# Nanobody edits at a helical site on DNA polymerase III subunit gamma/tau

A phenylalanine on a helix marked the binding site on DNA polymerase III subunit gamma/tau from a Chitinophagaceae bacterium. Around it lay isoleucine, leucine and proline side chains, mixed with glutamines, asparagines and acidic residues.

Target sequence, possibly a single domain: MEENALKQAWAEYILRLKEEKNPAAQPFELALLRIRDENSFEAVTANNIEKQFIEQDRNKLFAYLQGKLQNRFLQFSVIVEEKAENRPVIETTMTSKEQFLKMAEEYPLVRELKERLRLDLDY

Starting nanobody (VHH), 117 residues: QVQLQESGGGLVQPGGSLRLSCAASGSISSFLYMGWYRQAPGKQRELVAAITSGGYTVYADSVKGRFTISRDNAKNTVYLQMNSLKPEDTAVYYCTARERNSRPSYWGQGTQVTVSS

The predicted pose of the binder on its target:
């Protein structure tokens, strides 16, 4: 299973939930995706609260991913790892605005692009 | 720093009710979610309920139908209404919150709930 394809499909699902103003989108932003094999991956969460939020929407998410990845054998599990909460906070759970601002700080061309395009980041 | 303070614990008979409160020192609208864990003596800490800033809720199977989590943004407080209490609900109940900006979760000090026959 291609890591980039999975991450893109996951992000698209989150954006769809946000466009519908569905509050279930929030827990999905915190999960890390870890590929196990050709047909399976893990959604790694920091605690059982985050796990339960994802599990509550599991069937709808699963149907979306199977269709998007064109993989009828797709399997995934939600894993709780306490160390996920101890990950660098900025790198693992940053909002789209925070990620862009960090890039703009480190890469002057990204900063210049932001200014020229007048990107409106939700913050 | 944000501080969480639980209240409303106590001693209650089986079948009784309690309402726990978790007051935050800052606006709870900045949190991604708030929730409740509990820990009984000799057992691991377990999820009870959680609520997102948008009102989406989850519950442990053991409390569904008996417990209700809610929030009051004006009072910066999250509530846990516990009905039909059982001896198995006896535990220290902890409030927790997670911020949108990927900061570590905040925890309260806990409040004791004892359901005694």
């Amino acid at each position: 299973m291609e890591e980039n394809a999975l991450k893109q499909a996951w992000a698209e699902y989150i954006l769809r939930l946000k466009e519908e103003k569905n509050p279930a989108a929030q827990p999905f932003e915190l999960a890390l995706l870890r590929i196990r094999d050709e047909n399976s991956f893990e959604a790694v969460t920091a605690n059982n609260i985050e796990k339960q939020f994802i599990e509550q929407d599991r069937n709808k998410l699963f149907a979306y991913l199977q269709g998007k990845l064109q993989n009828r054998f797709l399997q995934f599990s939600v894993i709780v790892e306490e160390k996920a909460e101890n990950r660098p906070v900025i790198e693992t759970t940053m909002t789209s605005k925070e990620q862009f601002l960090k890039m703009a700080e480190e890469y002057p061309l990204v900063r210049e692009l932001k200014e020229r395009l007048r990107l409106d980041l939700d913050y | 720093q944000v501080q969480l303070q639980e209240s409303g614990g106590g001693l209650v008979q089986p079948g009784g009710s309690l309402r726990l409160s978790c007051a935050a020192s800052g606006s709870i609208s900045s949190f991604l979610y708030m929730g409740w864990y509990r820990q009984a003596p000799g057992k691991q800490r377990e999820l009870v309920a959680a609520i997102t800033s948008g009102g989406y809720t989850v519950y442990a199977d053991s409390v569904k139908g008996r417990f209700t989590i809610s929030r009051d943004n004006a009072k910066n407080t999250v509530y846990l209404q516990m009905n039909s209490l059982k001896p198995e609900d006896t535990a220290v109940y902890y409030c927790t919150a997670r911020e949108r900006n990927s900061r570590p979760s905040y925890w309260g000090q806990g409040t004791q709930v004892t359901v005694s026959s």

Numbering ran sequentially along each chain, without an antibody scheme. All structures and outcomes here were computed, and none was measured. Each mutant was made from and compared with the current lead, initially the starting nanobody. Edits always refer to the binder.

## 1. T52N and S53T

In CDR2, T52 rested on target F53 and S53 hydrogen-bonded to target Q26. The mutant ranked better and became the current lead. Binder N52 hydrogen-bonded to the target's Q26 and P23 backbone, while T53 only grazed Q26. Binder Y56 gained contact with target P27 and traded its bond to target Q56 for one to the F53 backbone, and framework Y37 lost its backbone bonds to the target. The asparagine's amide plausibly suited this polar edge, although neither edit was tested alone.

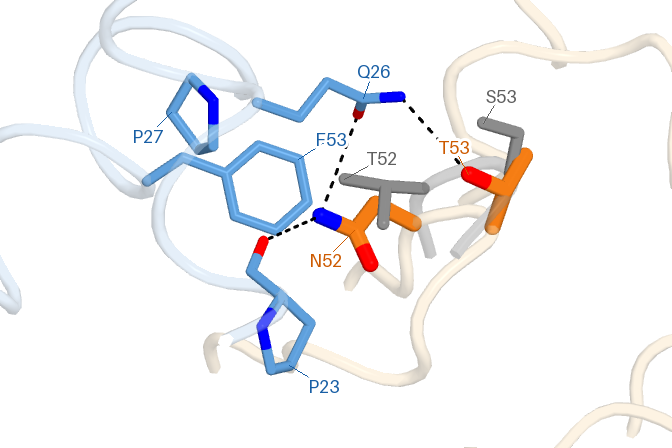
T52N and S53T near target P23, Q26, P27 and F53, with old side chains gray, new ones orange and target residues blue. Throughout, dashed lines are the polar contacts of just the one model drawn; the discussion ignores those that don't recur across predictions.

## 2. L32K and G54V

CDR1 residue L32 lay against target Q26 and bonded to it through its backbone, while G54 in CDR2 brushed target P23. This pair ranked far worse. K32 scarcely reached Q26, V54 pressed on P23, and the shifted pose cost binder N52 and Y56 their bonds to the target backbone. Lost leucine packing or added bulk at 54 could have been responsible.

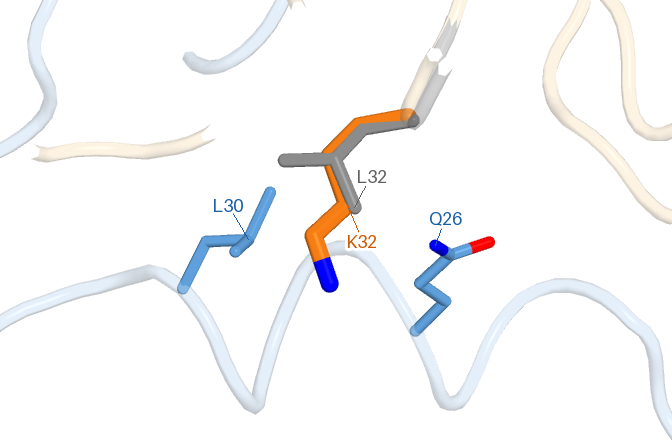
L32K beside target Q26 and L30, with the old binder overlaid on the new pose.

## 3. Y33G, N101H and S102T

Y33 in CDR1 hydrogen-bonded to target N47 and E50 and packed against I49, E50 and F53; the CDR3 residues N101 and S102 had no stable contacts. The mutant ranked far worse and could not be placed reliably. Removing the tyrosine, with both its ring and its hydroxyl, was the likeliest cause.

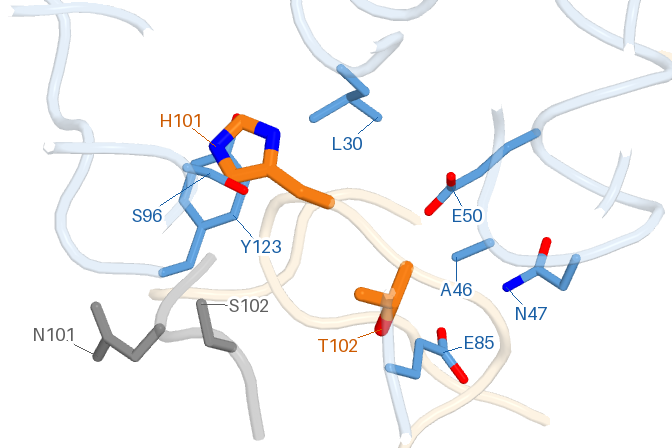
N101H and S102T overlaid on the earlier pose, with target L30, A46, N47 and E50.

## 4. A50F and G54Y

A50 in CDR2 sat against target I49 and F53, and G54 lightly touched target P23. Predicted binding was much weaker. F50 kept the alanine's partners and Y54 contacted target P23 and Q26, but the pose moved and binder Y56 lost its hydrogen bond. The added rings may have pushed the nanobody out of position.

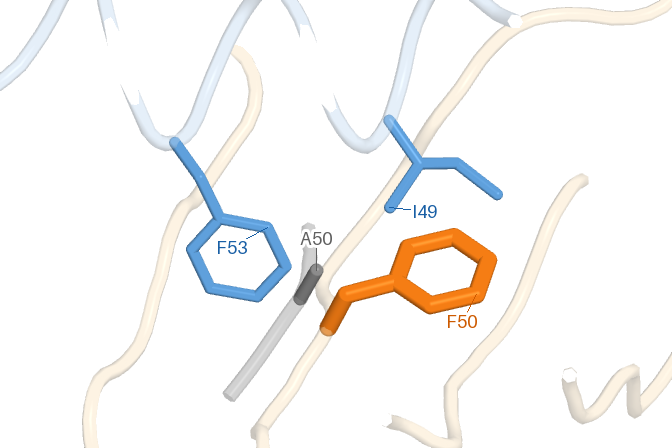
A50F beside target I49 and F53.

## 5. A50L, Y56E and R100K

A50 touched target I49 and F53, and R100 in CDR3 had no steady partner. Y56 in CDR2 spanned target P23, A24, P27, F53 and Q56. The mutant ranked far worse, with no dependable pose. A carboxylate probably suited the largely nonpolar patch under the tyrosine poorly, and leucine may have crowded position 50.

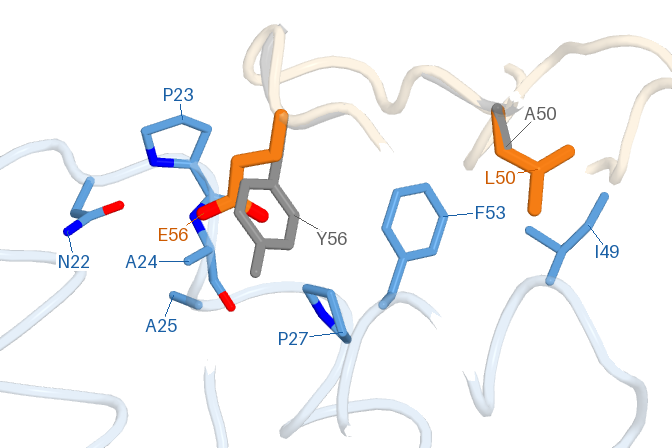
Y56E and A50L overlaid on the earlier pose, near target P23, P27, I49 and F53.

## 6. R98I and S102R

In CDR3, R98 formed a salt bridge with target E50, while S102 made no lasting contact. The mutant ranked worse. I98 touched target N47, and R102 took over the salt bridge while packing on target L30 and A46. However, binder Y33 lost its bond to N47, and binder Y56 lost both its P27 contact and its hydrogen bond. Relocating the charge apparently did not compensate.

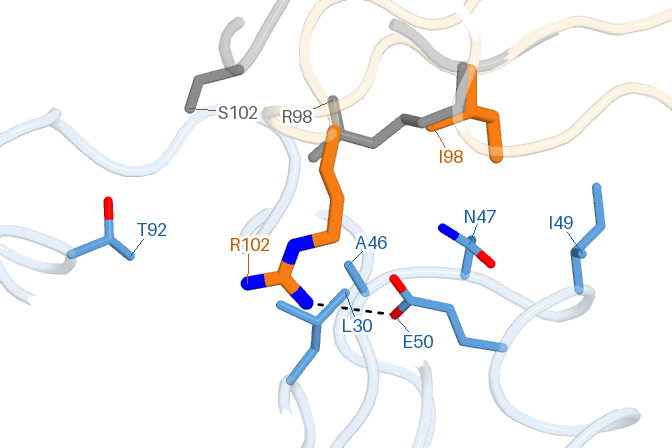
S102R and R98I near target L30, A46, N47 and E50, with the old binder overlaid.

## 7. Y56F and R100P

Y56 covered the patch between target P23 and F53 and bonded to the F53 backbone; R100 had no stable contact. The mutant was predicted to bind far more weakly. In a shifted pose, F56 packed on target N22 instead, and binder N52 lost its bond to P23. The hydroxyl may have held the ring in place, though proline could also have distorted CDR3.

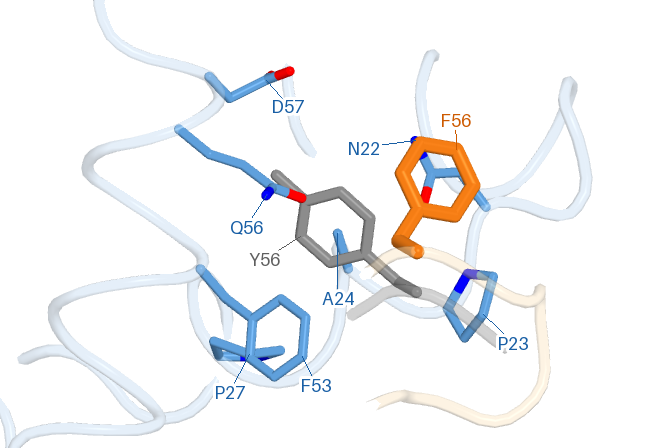
Y56F near target N22, P23, P27 and F53.

## 8. Y33F, Y56Q and R100H

Y33 bonded to target N47 and E50, Y56 bonded to the target F53 backbone, and R100 lacked a partner. The combination ranked far worse. The pose changed, leaving F33 on target I49 and E50 without hydrogen bonds and Q56 of the binder only skimming the old patch. H100 made no steady contact, so the lost tyrosines seemed the likelier explanation.

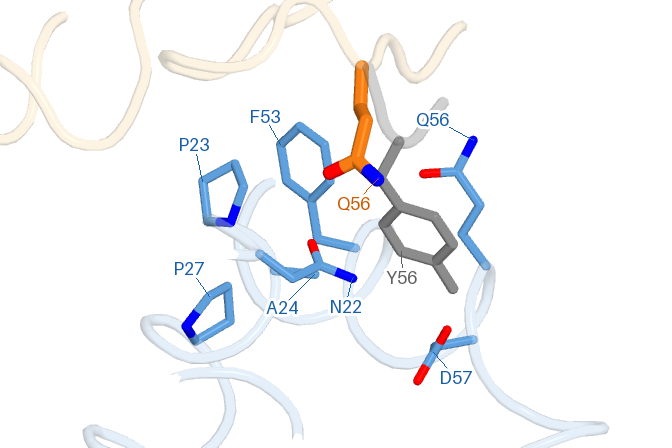
Y56Q near target N22, P23, A24 and F53.

## 9. N52W, V58L and T96V

N52 bonded to target P23 and Q26, V58 in CDR2 lay on target Q52, F53 and Q56, and T96 in CDR3 grazed target I49. The mutant ranked far worse, and its placement was uncertain. Tryptophan could not reproduce the amide's bonding, and either larger CDR2 residue may have crowded the interface.

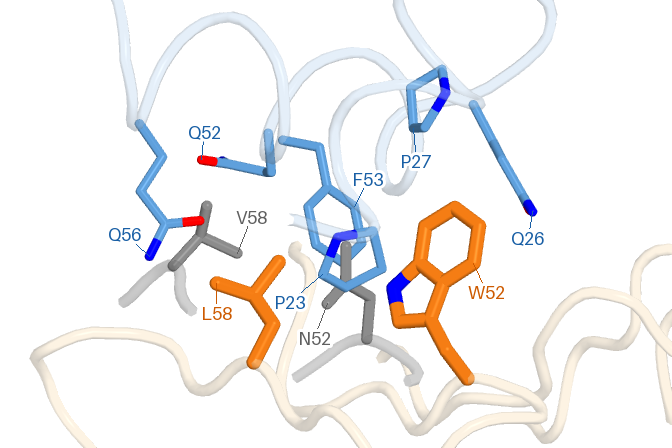
N52W and V58L near target P23, Q26, Q52, F53 and Q56.

## 10. V58G, Y59N and R100Q

Of these residues, only V58 steadily touched the target, at Q52, F53 and Q56. A far worse ranking followed, without a reliable pose. Glycine presumably left that stretch of helix uncovered, although Y59N might also have disturbed the nanobody's own structure.

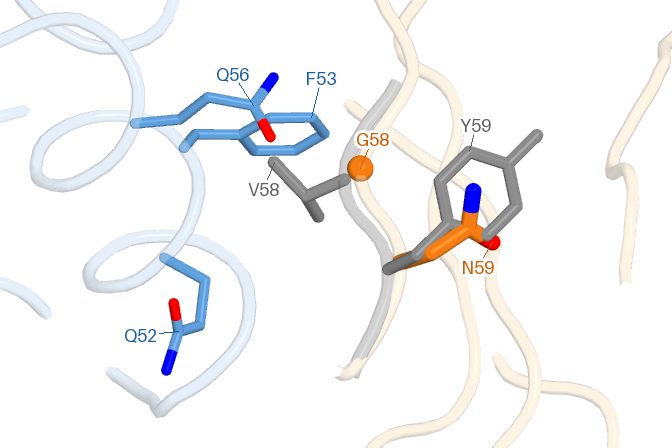
V58G and Y59N overlaid on the earlier pose, beside target Q52, F53 and Q56.

## 11. Y33K, Y56S and V58P

Y33, Y56 and V58 all packed against target F53. The mutant ranked far worse and yielded no trustworthy complex. The edits probably dismantled the nonpolar surround of F53, and proline may also have strained the CDR2 backbone.

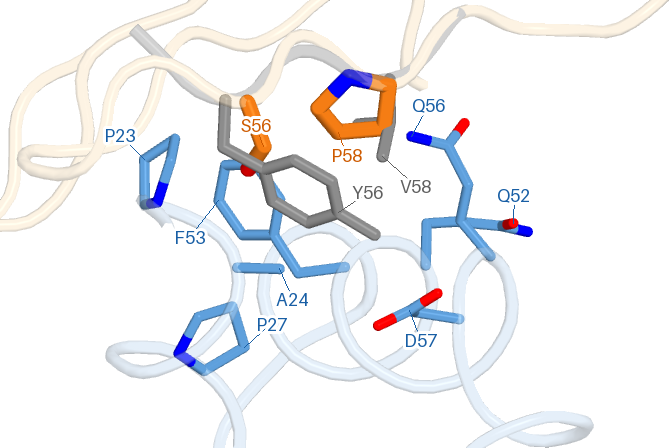
Y56S and V58P overlaid on the earlier pose, near target P23, Q52, F53 and Q56.

## 12. Y33M and S102R

Y33 packed on target I49, E50 and F53 and bonded to N47 and E50, whereas S102 had no steady contact. This mutant also ranked far worse, with its position unresolved. Because mutant 6 kept a pose with S102R, suspicion fell on the methionine, which lacked both ring and hydroxyl.

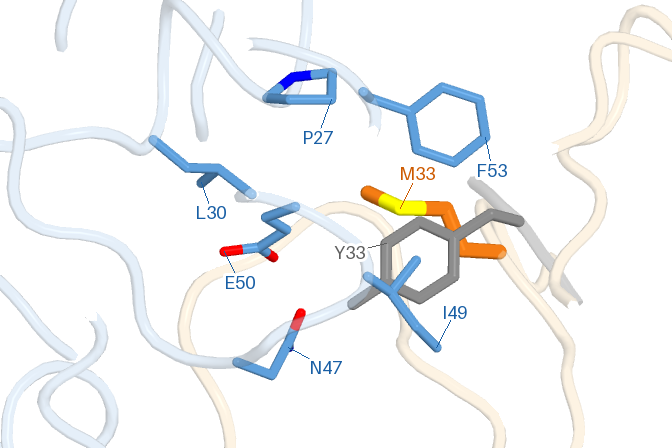
Y33M near target N47, I49, E50 and F53.

## 13. Y56A, T57S and E99W

Y56 lay across target P23, P27 and F53, T57 bonded through its backbone to target Q56, and E99 in CDR3 had no stable partner. The mutant ranked worse. In the shifted pose A56 just reached F53, S57 kept the backbone bond, and W99 found no steady contact. Lost tyrosine packing probably contributed, but the contacts did not explain why the drop was milder than in earlier mutants at position 56.

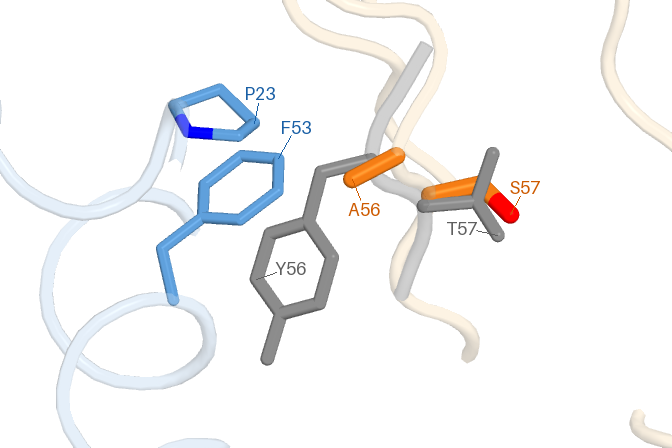
Y56A and T57S beside target P23 and F53, with the old binder overlaid.

## 14. T57I, S102T and R103K

T57 held target Q56 through its backbone, while S102 and R103 in CDR3 had no consistent contacts. The mutant was predicted to bind more tightly and became the current lead. The pose shifted, I57 retained the backbone bond, and T102 and K103 still lacked steady partners. These contacts did not explain the gain, and no single edit could be credited.

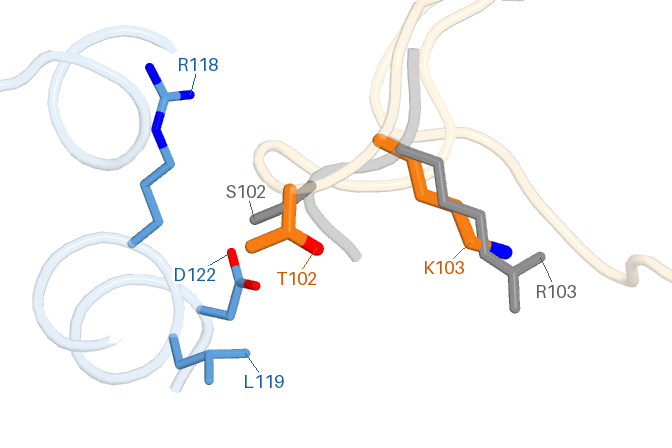
S102T and R103K with target R118, L119 and D122, and the old binder overlaid.

## 15. N52E, V58L and N101D

In the new lead, N52 bonded to the target P23 backbone and rested on Q26, V58 covered target Q52, F53 and Q56, and N101 touched target L30. The mutant ranked far worse and had no credible pose. Glutamate could not donate a hydrogen bond to a backbone carbonyl, which may have mattered, as may the larger L58 or the charge beside L30.

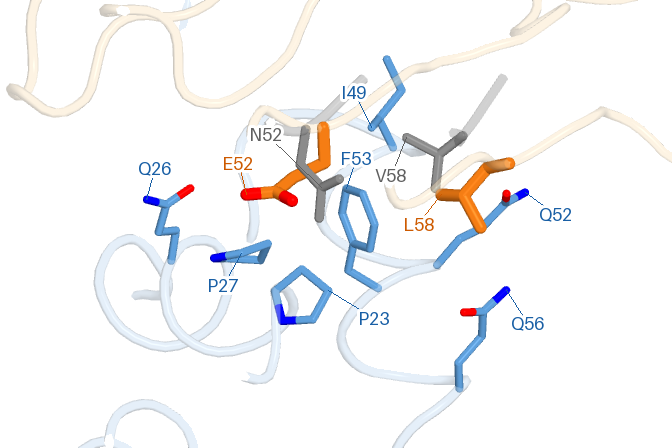
V58L and N52E near target P23, Q26, F53 and Q56.

## 16. L32P and N52D

L32 packed on target Q26 and L30 and bonded to Q26 through its backbone; N52 bonded to the target P23 backbone. The pair ranked far worse, and no pose could be trusted. Proline lacked the backbone NH and aspartate the side-chain NH2, so each edit plausibly removed a hydrogen-bond donor.

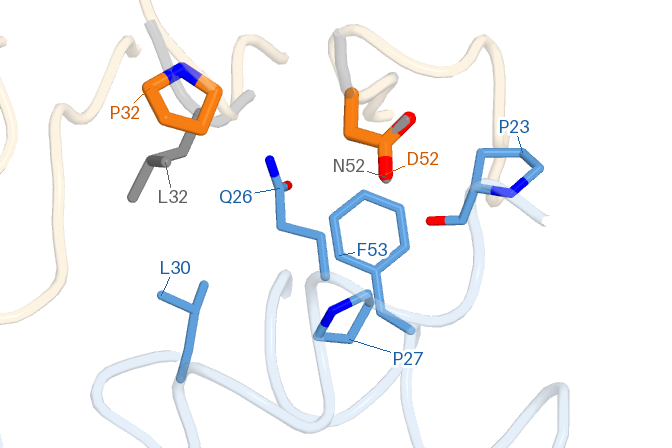
N52D and L32P overlaid on the earlier pose, near target P23, Q26 and L30.

## 17. Y33F and Y56M

Y33 bonded to target N47 and E50 and Y56 to the target F53 backbone, and both packed broadly. Binding was predicted to be far weaker. M56 kept the tyrosine's packing partners and F33 kept all but target L30, yet neither formed hydrogen bonds. Nonpolar contact alone therefore seemed insufficient at one or both positions.

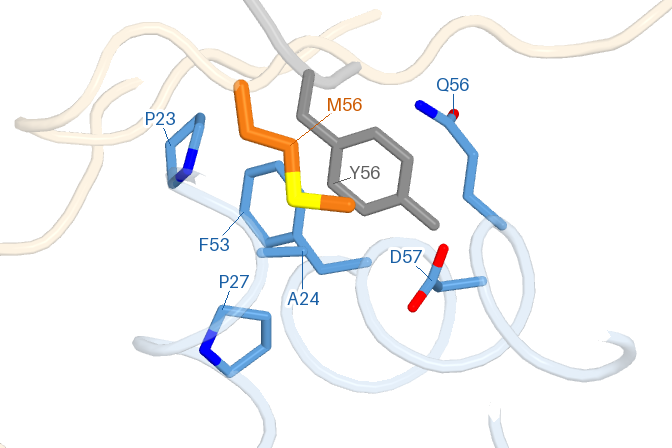
Y56M near target P23, A24, P27, F53 and Q56.

## 18. L32T, Y59L and S105T

L32 contacted target Q26 and L30, Y59 brushed target Q52, and S105 in CDR3 bonded through its backbone to target E85. The mutant ranked far worse. In an altered pose, T32 kept only its Q26 packing, L59 grazed target Q56, and T105 lay on target N86. Binder R45 gained a salt bridge to target E82, but this apparently did not offset the hydrogen bonds lost by binder residues 32, 56 and 105.

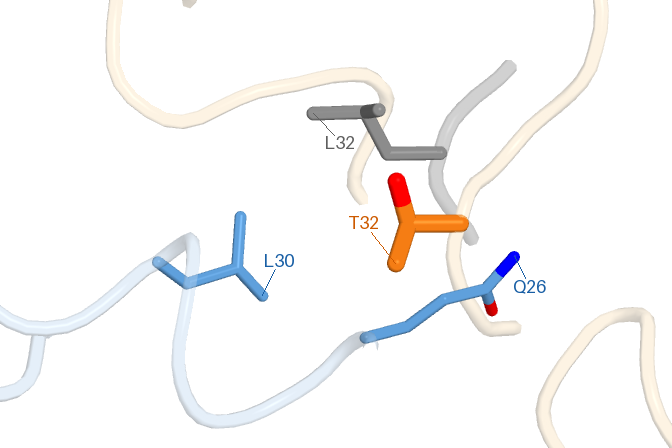
L32T beside target Q26 and L30.

## 19. N52F, T102S and S105R

N52 bonded to the target P23 backbone, S105 bonded to target E85, and T102 had no steady contact. The mutant ranked far worse and could not be positioned with confidence. Phenylalanine's bulk and inability to hydrogen-bond were plausible causes, though S105R could have contributed.

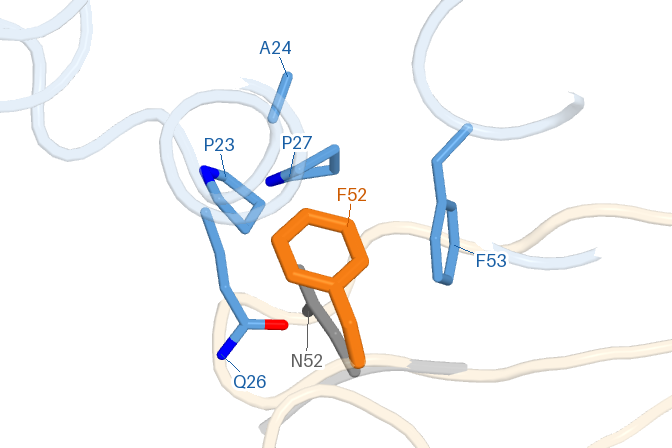
N52F overlaid on the earlier pose, near target P23, Q26, P27 and F53.

## What the predictions favored

Mutant 14 was the best design overall, carrying T52N, S53T, T57I, S102T and R103K. It ranked far better than the start, and its predicted interface was moderately confident.

Final sequence: QVQLQESGGGLVQPGGSLRLSCAASGSISSFLYMGWYRQAPGKQRELVAAINTGGYIVYADSVKGRFTISRDNAKNTVYLQMNSLKPEDTAVYYCTARERNTKPSYWGQGTQVTVSS

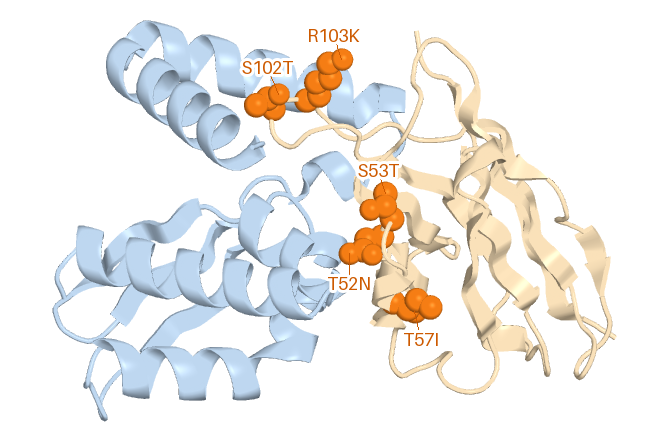
The final complex, with the target pale blue, the binder pale orange and side chains differing from the start as orange spheres.

Because every mutant combined edits, the preferences at single positions remained inferences. The predictions favored tyrosines at binder positions 33 and 56, with rings against target F53 and hydroxyls bonding to target N47 and E50 and to the F53 backbone, respectively. They favored asparagine at 52 for the target P23 backbone, a small alanine at 50 against target I49, and valine at 58 along the F53 helix. Leucine at 32 covered target Q26 and L30, and arginine at 98 paired with target E50. Framework Y37 and L47 also packed on target I49, while positions 57 and 105 bonded through their backbones and so appeared less dependent on a particular side chain.

The predictions disfavored mutants that replaced either tyrosine or L32, enlarged positions 50 and 54, resized V58, or put acidic or aromatic residues at 52. This site appeared to prefer closely fitted nonpolar packing held in place by hydrogen bonds, with little room for extra bulk in CDR2.